Redesigning a nanobody against the cysteine protease Prp

The target was the ribosomal processing cysteine protease Prp from Bacillaceae, an enzyme that trims the N-terminus of a protein of the large ribosomal subunit. The site comprised a helical face, the strands beside it and several glycine-rich loops.

Target sequence: MITAKILSADQRILGFEISGHAESGPYGHDLVCAAVSAVSFGAANALMEVAGCEPEIVQGGEGGYLKVILTGKDKEEEKALTLLEGLLISLRTIEQDYSQYITIIN

Starting nanobody: QVQLQESGGGLVQAGGSLRLSCKASGITVSISAVTWYRQAPGKERELVALIFSGDGIKTVDSVKGRFTISRDNVQNTVYLEMNNLKPEDTAVYYCNAFDIFSFRSYWGQGTQVTVSS

In silico complex, binder last:
Amino acid sequence: MITAKILSADQRILGFEISGHAESGPYGHDLVCAAVSAVSFGAANALMEVAGCEPEIVQGGEGGYLKVILTGKDKEEEKALTLLEGLLISLRTIEQDYSQYITIIN
Amino acid sequence: QVQLQESGGGLVQAGGSLRLSCKASGITVSISAVTWYRQAPGKERELVALIFSGDGIKTVDSVKGRFTISRDNVQNTVYLEMNNLKPEDTAVYYCNAFDIFSFRSYWGQGTQVTVSS
């Protein structure tokens, strides 16, 4: 199961943390991993390329782990907030039909 | 199945340059997150540079301006160009590739970089 944790302060989204392991399994299981990876990596790229942010990025550990969090002045960037709210909606859309493979903690 | 092979390490004088390569098979680097890590003796493994599938790049402050990560999609290879090397850059350098389809990461065996004063 993939766990997507939305990181917030003062009711503003500041980042996200995605962890978990997609076991090799039924065909639909692989699609959820691909979808979550695409939207989360896309959001990280957009924070850097579109919003001009320099987020803190932690990757590694065994299996899959990605943490992206805004720091400093980037926390007040309107484009960054919009991109992160877009990510939350994308993850919720995936969870709606695939809740056995992904859970969102907001 | 997934294999990552690092190369290009060696002994170099301070101020010198090296280019590390991470050649992948069983995974496509153009749609993967690929990270270079290093581990000096007695220290924990630390991130050096990463390149995302969408060309987003992050480089740690200690090597910013000296190290450059890049990707060759035809050769399925990620590079780390290291310039102005310092003795504190001495470490085993590891390539890690994250497969977005399986949400798993894979490690290479590492290549030794030794910078003499």

All structures and binding effects here were model predictions, and experiments might show something different. Residues are numbered sequentially along each chain, not by an antibody scheme. Every mutation was in the 117-residue nanobody, and each design was made from and compared with the baseline, the best design up to that point.

1. R104L exchanged a charged CDR3 residue for a hydrophobic one. The starting nanobody had no reliable placement on the target, so R104 had no assignable contacts. Predicted binding was about the same, the placement stayed uncertain, and the mutation was not kept.

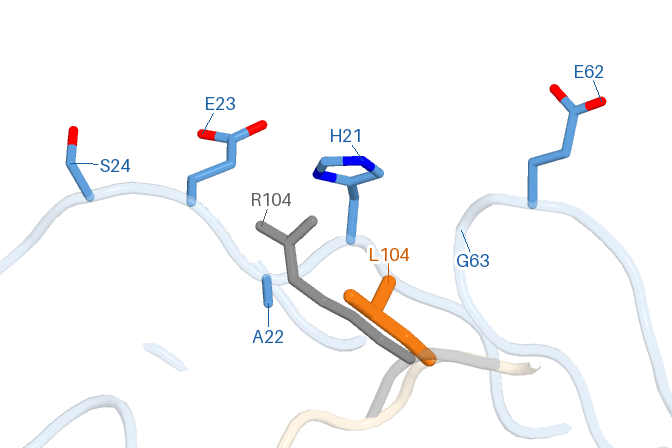
R104L near target H21, A22 and E62, with the old side chain gray, the new one orange and target residues blue. Here and below, any dashes link polar atoms that lie close in one sampled model; only those that persist from model to model count as bonds in the text.

2. I100L and S102Y changed the branching of one CDR3 side chain and made another aromatic, again with no known contacts to begin from. The design was predicted to bind worse and was dropped. It had no dependable pose to show which mutation mattered.

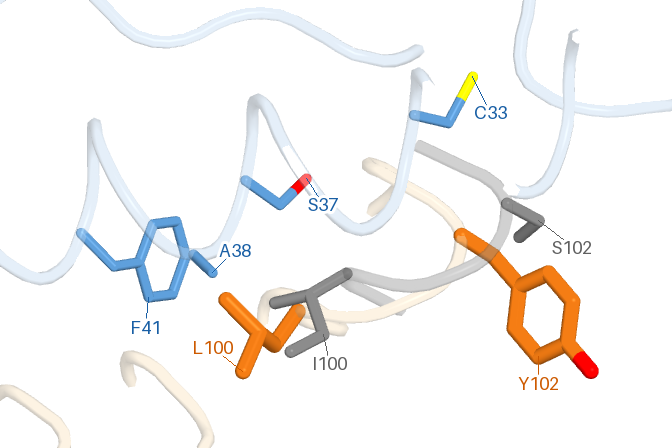
I100L and S102Y, with target C33, S37, A38 and F41.

3. L50F and F52G moved aromatic bulk within CDR2, while I100T made CDR3 more polar; none of the old residues had a defined partner. By the model, this design was less likely to bind. Its position remained unresolved, and it was discarded.

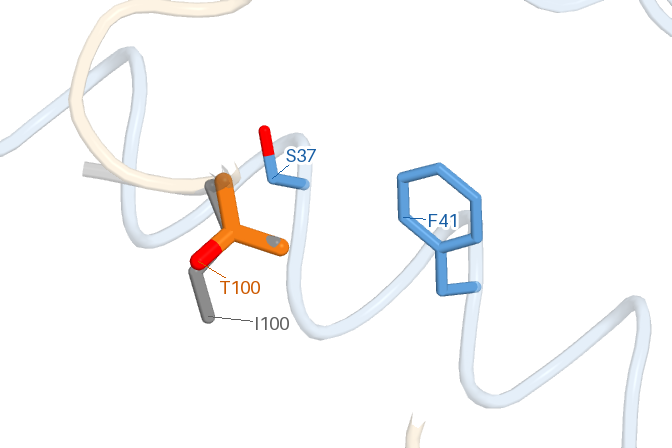
I100T, with target S37 and F41.

4. F103L replaced a CDR3 ring, whose contacts were likewise unknown, with a smaller aliphatic group. Predicted binding was worse, so F103 stayed. The ring may have been useful, though there was no trustworthy pose to show how.

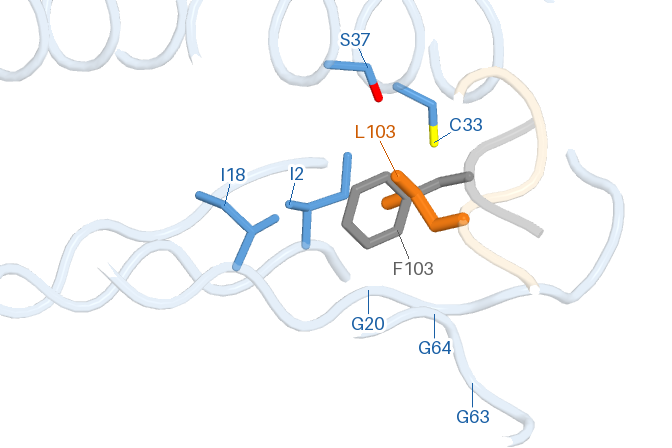
F103L, with target I18, C33, S37 and G64.

5. F101A and R104S shortened two large CDR3 side chains, neither with established contacts. The design was predicted to bind better and became the baseline. The nanobody now had a credible pose, with A101 grazing target D30 and C33, and S104 just reaching target A22, G63 and G64. Removing bulk probably let CDR3 settle against these loops, although the two effects could not be separated.

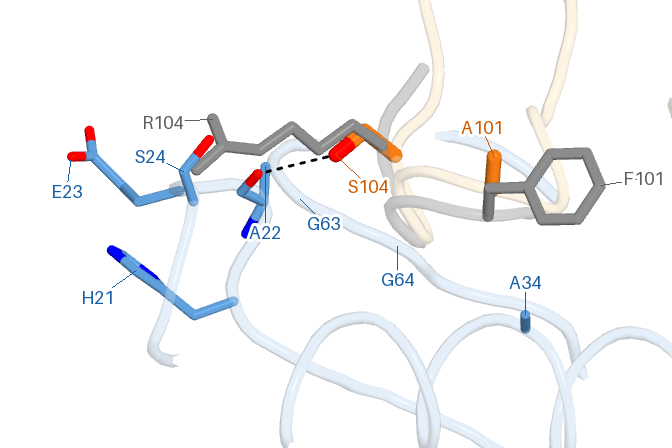
R104S and F101A, with target H21, A22, A34, G63 and G64.

6. K58H altered a CDR2 lysine that hydrogen-bonded to the backbone of target P55 and lay against target I57. The model made this design more likely to bind, and it was carried forward. H58 kept the I57 contact but lost the hydrogen bond. Elsewhere, binder I100 gained packing on target A34, and binder D61 came close to the similarly charged target E54. A compact ring may have fitted better than lysine, but these mixed changes gave no clear explanation.

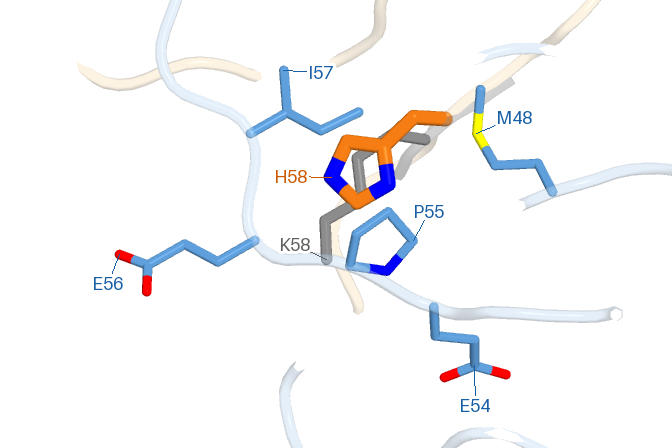
K58H, with target M48, E54, P55 and I57.

7. S53Y and D55N in CDR2 were combined with N96Q and S104W in CDR3. The S53 backbone had hydrogen-bonded to target N45, and N96 to target Q59. Binder D55 had brushed target N45 and E49, and S104 target H21, A22, G63 and G64. The design was predicted to bind far worse and was rejected. It no longer had a reliable pose. Two large rings in place of serines could have crowded the interface, but no single mutation could be blamed.

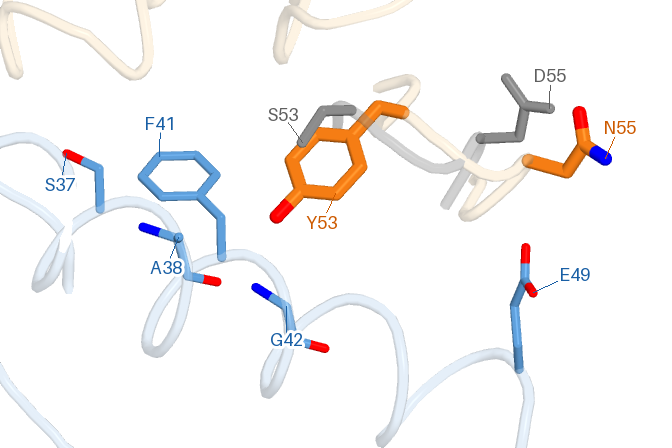
S53Y and D55N, with target S37, F41, G42 and E49.

8. N96V, S102A and Y106F each removed a polar group from CDR3. Only N96 had a steady contact, its hydrogen bond to target Q59. Predicted binding improved, giving a new baseline. The pose shifted: A102 lay against target Y27 and made a backbone hydrogen bond to target H21, while F106 rested on target E62. V96 only grazed target Q59, but framework Y37 now hydrogen-bonded to that residue and to the backbone of target I57, giving up its bond to the Q59 backbone. Binder L50 and F52 lost some packing, and binder E44 approached the like charge of target E56. The gain probably reflected this reseating as a whole.

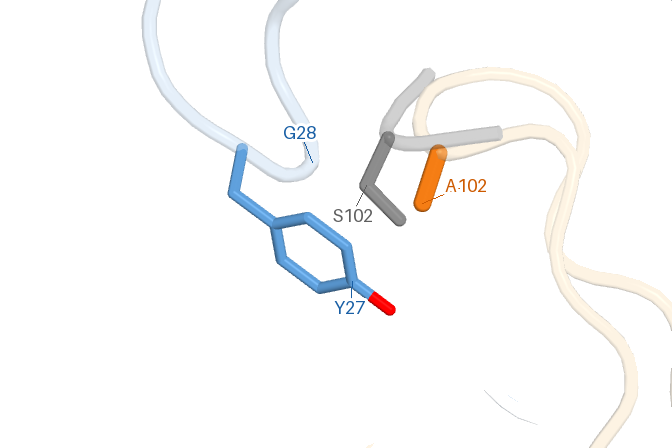
S102A, with target Y27 and G28.

9. A101M lengthened a CDR3 side chain that rested on target G28. The design was less likely to bind, by the model, and A101 was retained. Methionine kept the G28 contact and also reached target A34. The extra contact brought no benefit, perhaps because a long, flexible side chain was costly to accommodate between loop and helix.

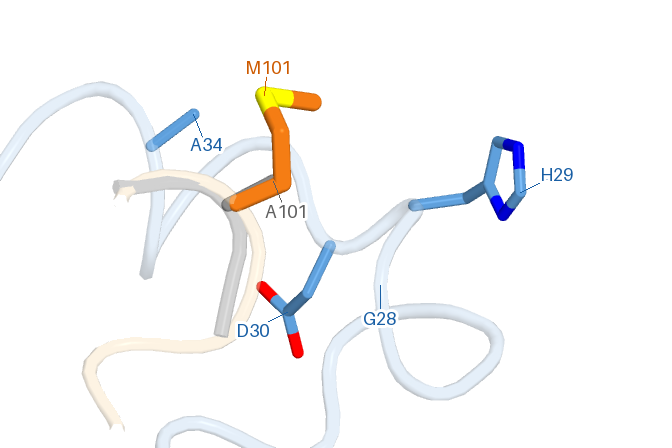
A101M, with target G28, H29, D30 and A34.

10. A102N put an amide where alanine lay against target Y27 and bonded through its backbone to target H21. This design was predicted to bind worse and was set aside. N102 still touched Y27 but traded the H21 bond for one to the backbone of target G28. Binder A101 lost its packing on G28, and binder S105 its bond to target Q59. Despite new contacts elsewhere, the larger residue seemed to disturb the seating of CDR3.

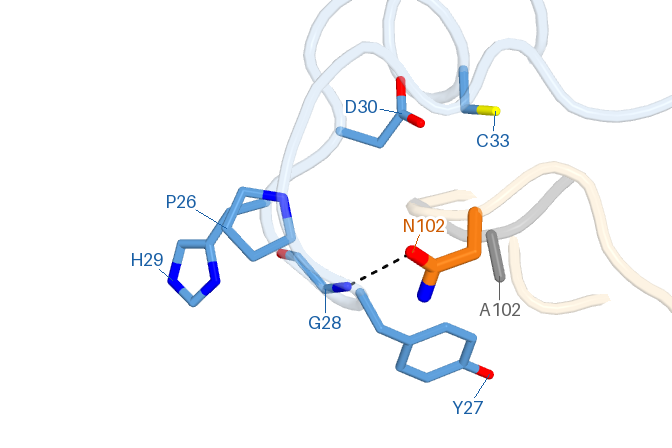
A102N, with target Y27, G28, H29 and D30.

11. F98Y, A101V and S105T each slightly enlarged a CDR3 residue. F98 had packed on target S37 and F41, and A101 on target G28; S105 had hydrogen-bonded to target Q59 and, backbone to backbone, to target G61. The model rated the design far less likely to bind, and the baseline stood. No convincing pose remained. The interface may have lacked room for these additions, though their individual costs were unknown.

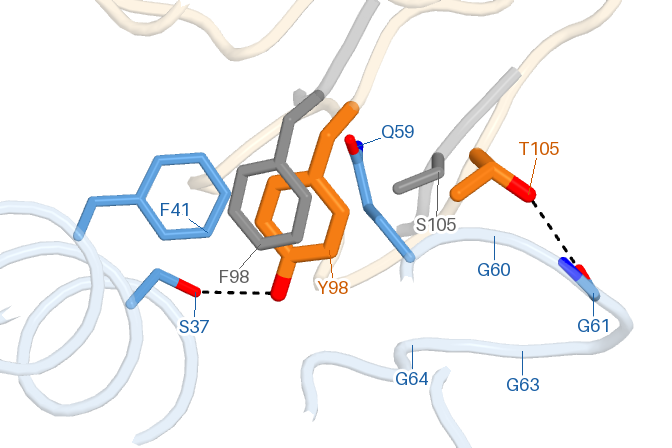
F98Y and S105T, with target S37, F41, Q59 and G61.

12. A101F, A102R and S104A came together in CDR3. The alanines had rested on target G28 and Y27 respectively, while S104 hydrogen-bonded to target Y27 and the backbone of target E62. Predicted binding was far worse, and none was kept. F101 added contact with target A34, and R102 with target G28 while keeping the H21 bond. A104 lost the serine's hydrogen bonds, and framework Y37 reverted to bonding the backbone of target Q59. Crowding at 101 and 102 would fit the single mutations there, but the lost bonds may also have counted.

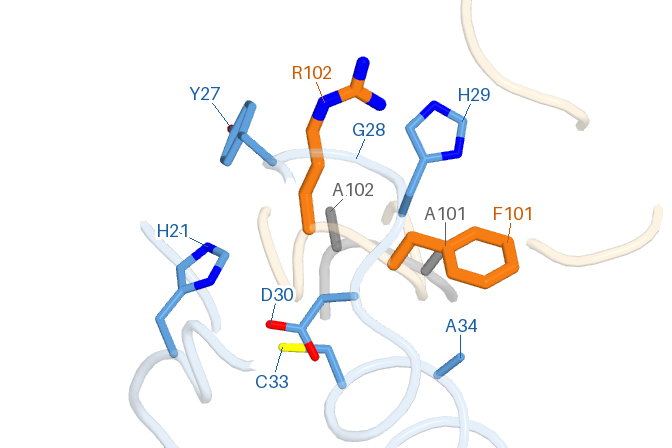
A101F and A102R, with target H21, Y27, G28 and A34.

13. G56L in CDR2 accompanied D99E, I100L and S105G in CDR3. G56 had no steady partner, and D99 only brushed target S37. I100 packed on target A34 and S37, with a backbone bond to S37, and S105 bonded to target Q59 and G61. The design was predicted to bind better and became the baseline. L56 now lay on target N45, and L100 kept the S37 contacts while exchanging A34 for target F41. E99 lightly touched target Y27 and G28, G105 skimmed target G60 to E62, and binder V96 packed on Q59. Better nonpolar coverage of the helix plausibly outweighed the lost hydrogen bonds. I100L had also been in design 2, so its partners or the pose may have made the difference.

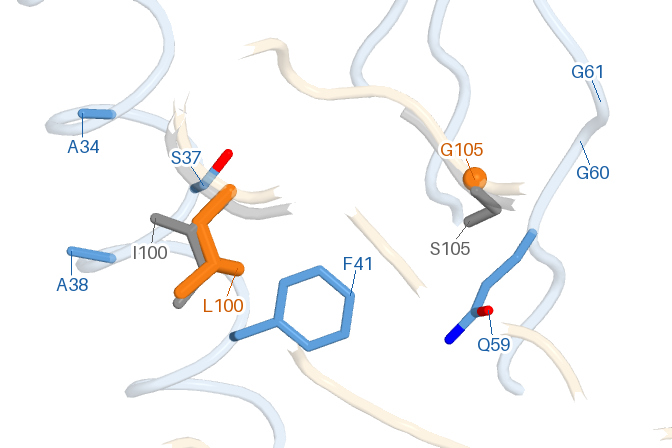
I100L and S105G, with target S37, F41, Q59 and G61.

14. I31A trimmed a CDR1 residue with no lasting target contact. By the model, the design was more likely to bind, and it was adopted. A31 made no steady contact either, though framework W107 gained packing on target G61. The benefit was presumably indirect.

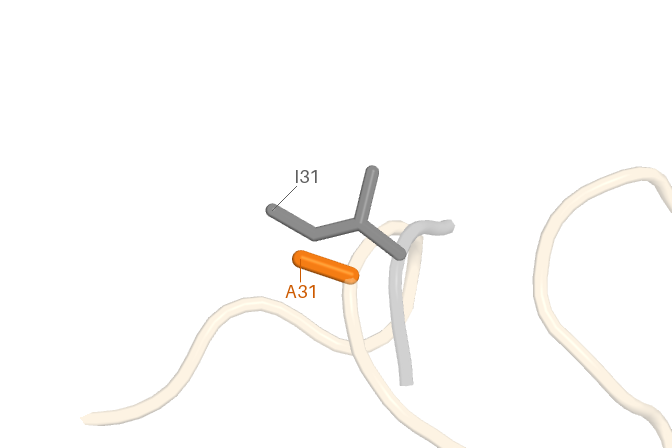
I31A, with no target residue close enough to be drawn.

15. S104A removed a CDR3 hydroxyl that by now only grazed target H21, Y27, G63 and G64. Predicted binding was essentially unchanged, and S104 stayed. Alanine kept all these light contacts except H21, suggesting that the hydroxyl contributed little in this baseline.

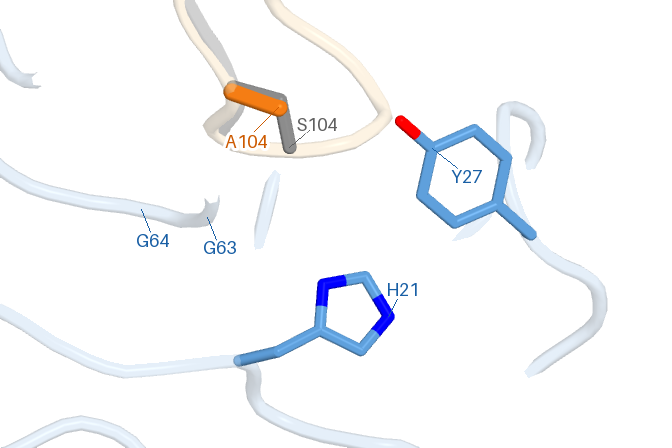
S104A, with target H21, Y27, G63 and G64.

16. F52M, D55G and I57T reworked CDR2. F52 had packed on target F41, binder D55 had no steady contact, and binder I57 just reached target E49. The design was predicted to bind better and replaced the baseline. M52 spanned target F41 and N45, while G55 and T57 made no new contacts, and binder F103 lost its packing on target S19. Flexible methionine may have followed the helix surface better, or glycine may have relaxed the loop; neither was tested alone.

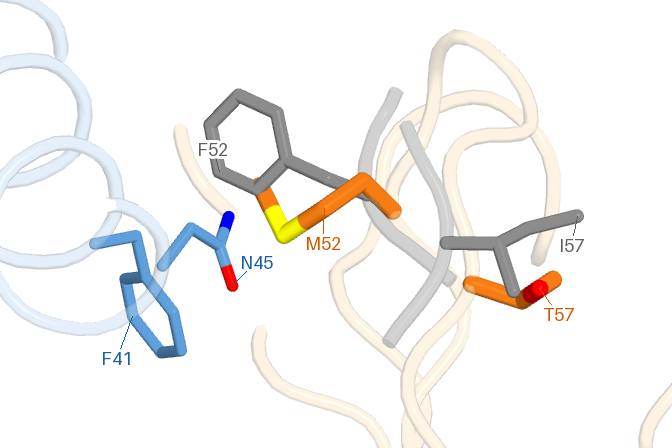
F52M and I57T, with target F41 and N45.

17. F106W enlarged a CDR3 ring that now made only glancing contact with target Y27. The model found it about equally likely to bind, so F106 remained. Tryptophan touched Y27 just as lightly, as one would expect at the edge of an interface.

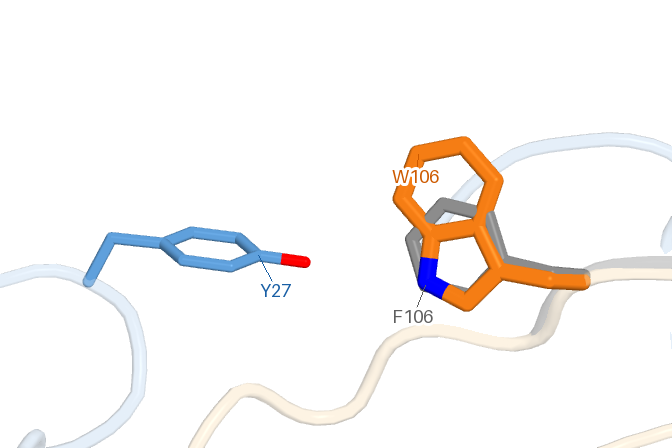
F106W, with target Y27.

18. L100V shortened the CDR3 leucine that packed on target S37 and F41 and bonded through its backbone to S37. Predicted binding was worse, and leucine was retained. Valine preserved the S37 contacts but no longer reached F41. That loss probably outweighed the packing gained by binder F103 on target S19 and binder F106 on target E62.

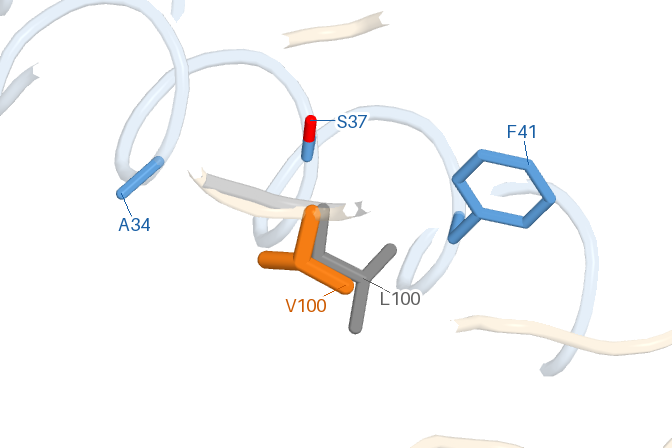
L100V, with target A34, S37 and F41.

19. F98W enlarged the CDR3 ring that rested on target F41. The design was predicted to bind far worse and was rejected. W98 kept F41, added packing on target Q59 and Y65, and hydrogen-bonded to target S37, but binder L100 lost its contact with F41. The indole may have wedged its neighbor away, and, as with L100V, losing that contact went with poorer predicted binding.

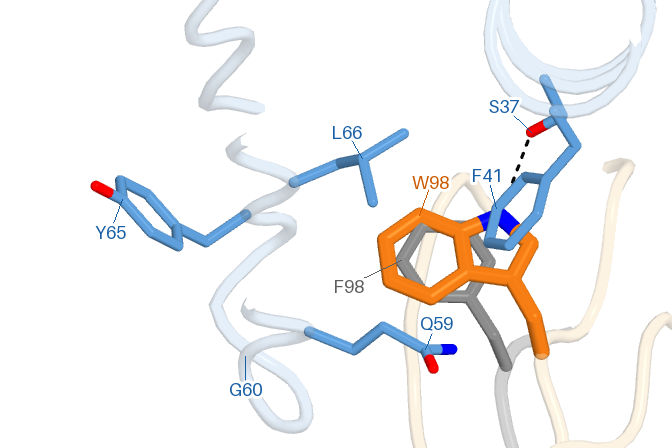
F98W, with target S37, F41, Q59 and Y65.

Design 16 was the best overall, combining the mutations from designs 5, 6, 8, 13, 14 and 16. It was predicted to bind far better than the starting nanobody, with a confidently modelled interface.

Final nanobody: QVQLQESGGGLVQAGGSLRLSCKASGITVSASAVTWYRQAPGKERELVALIMSGGLTHTVDSVKGRFTISRDNVQNTVYLEMNNLKPEDTAVYYCVAFELAAFSGFWGQGTQVTVSS

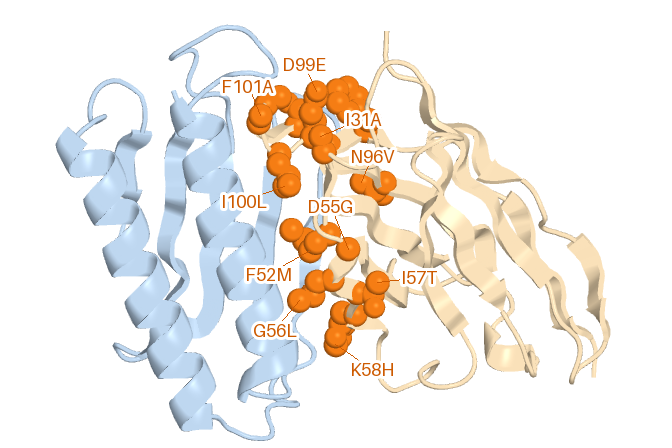
The final complex, with the target pale blue, the nanobody pale orange and side chains that differ from the start as orange spheres.

The predictions favored nonpolar side chains of the right size around target F41, which was covered by binder A33, M52, F98 and L100. Leucine did better than valine at 100, and phenylalanine much better than tryptophan at 98. Binder F103 provided a second hydrophobic anchor against target I18, C33, V36, S37, G64 and L66, while binder M52 and L56 covered target N45.

Beside the target's loops, the model preferred small residues. Binder A101 and A102 made backbone hydrogen bonds to target D30 and H21 respectively, and either serine or alanine served at 104. Polar contacts completed the interface: binder T35, Y37 and W107 bonded to target Q59, binder H58 to target E49, and binder E99 to target Y27. The predictions argued against enlarging 98, 101 or 102 and against shortening 100 or 103, even when a substitution added contacts.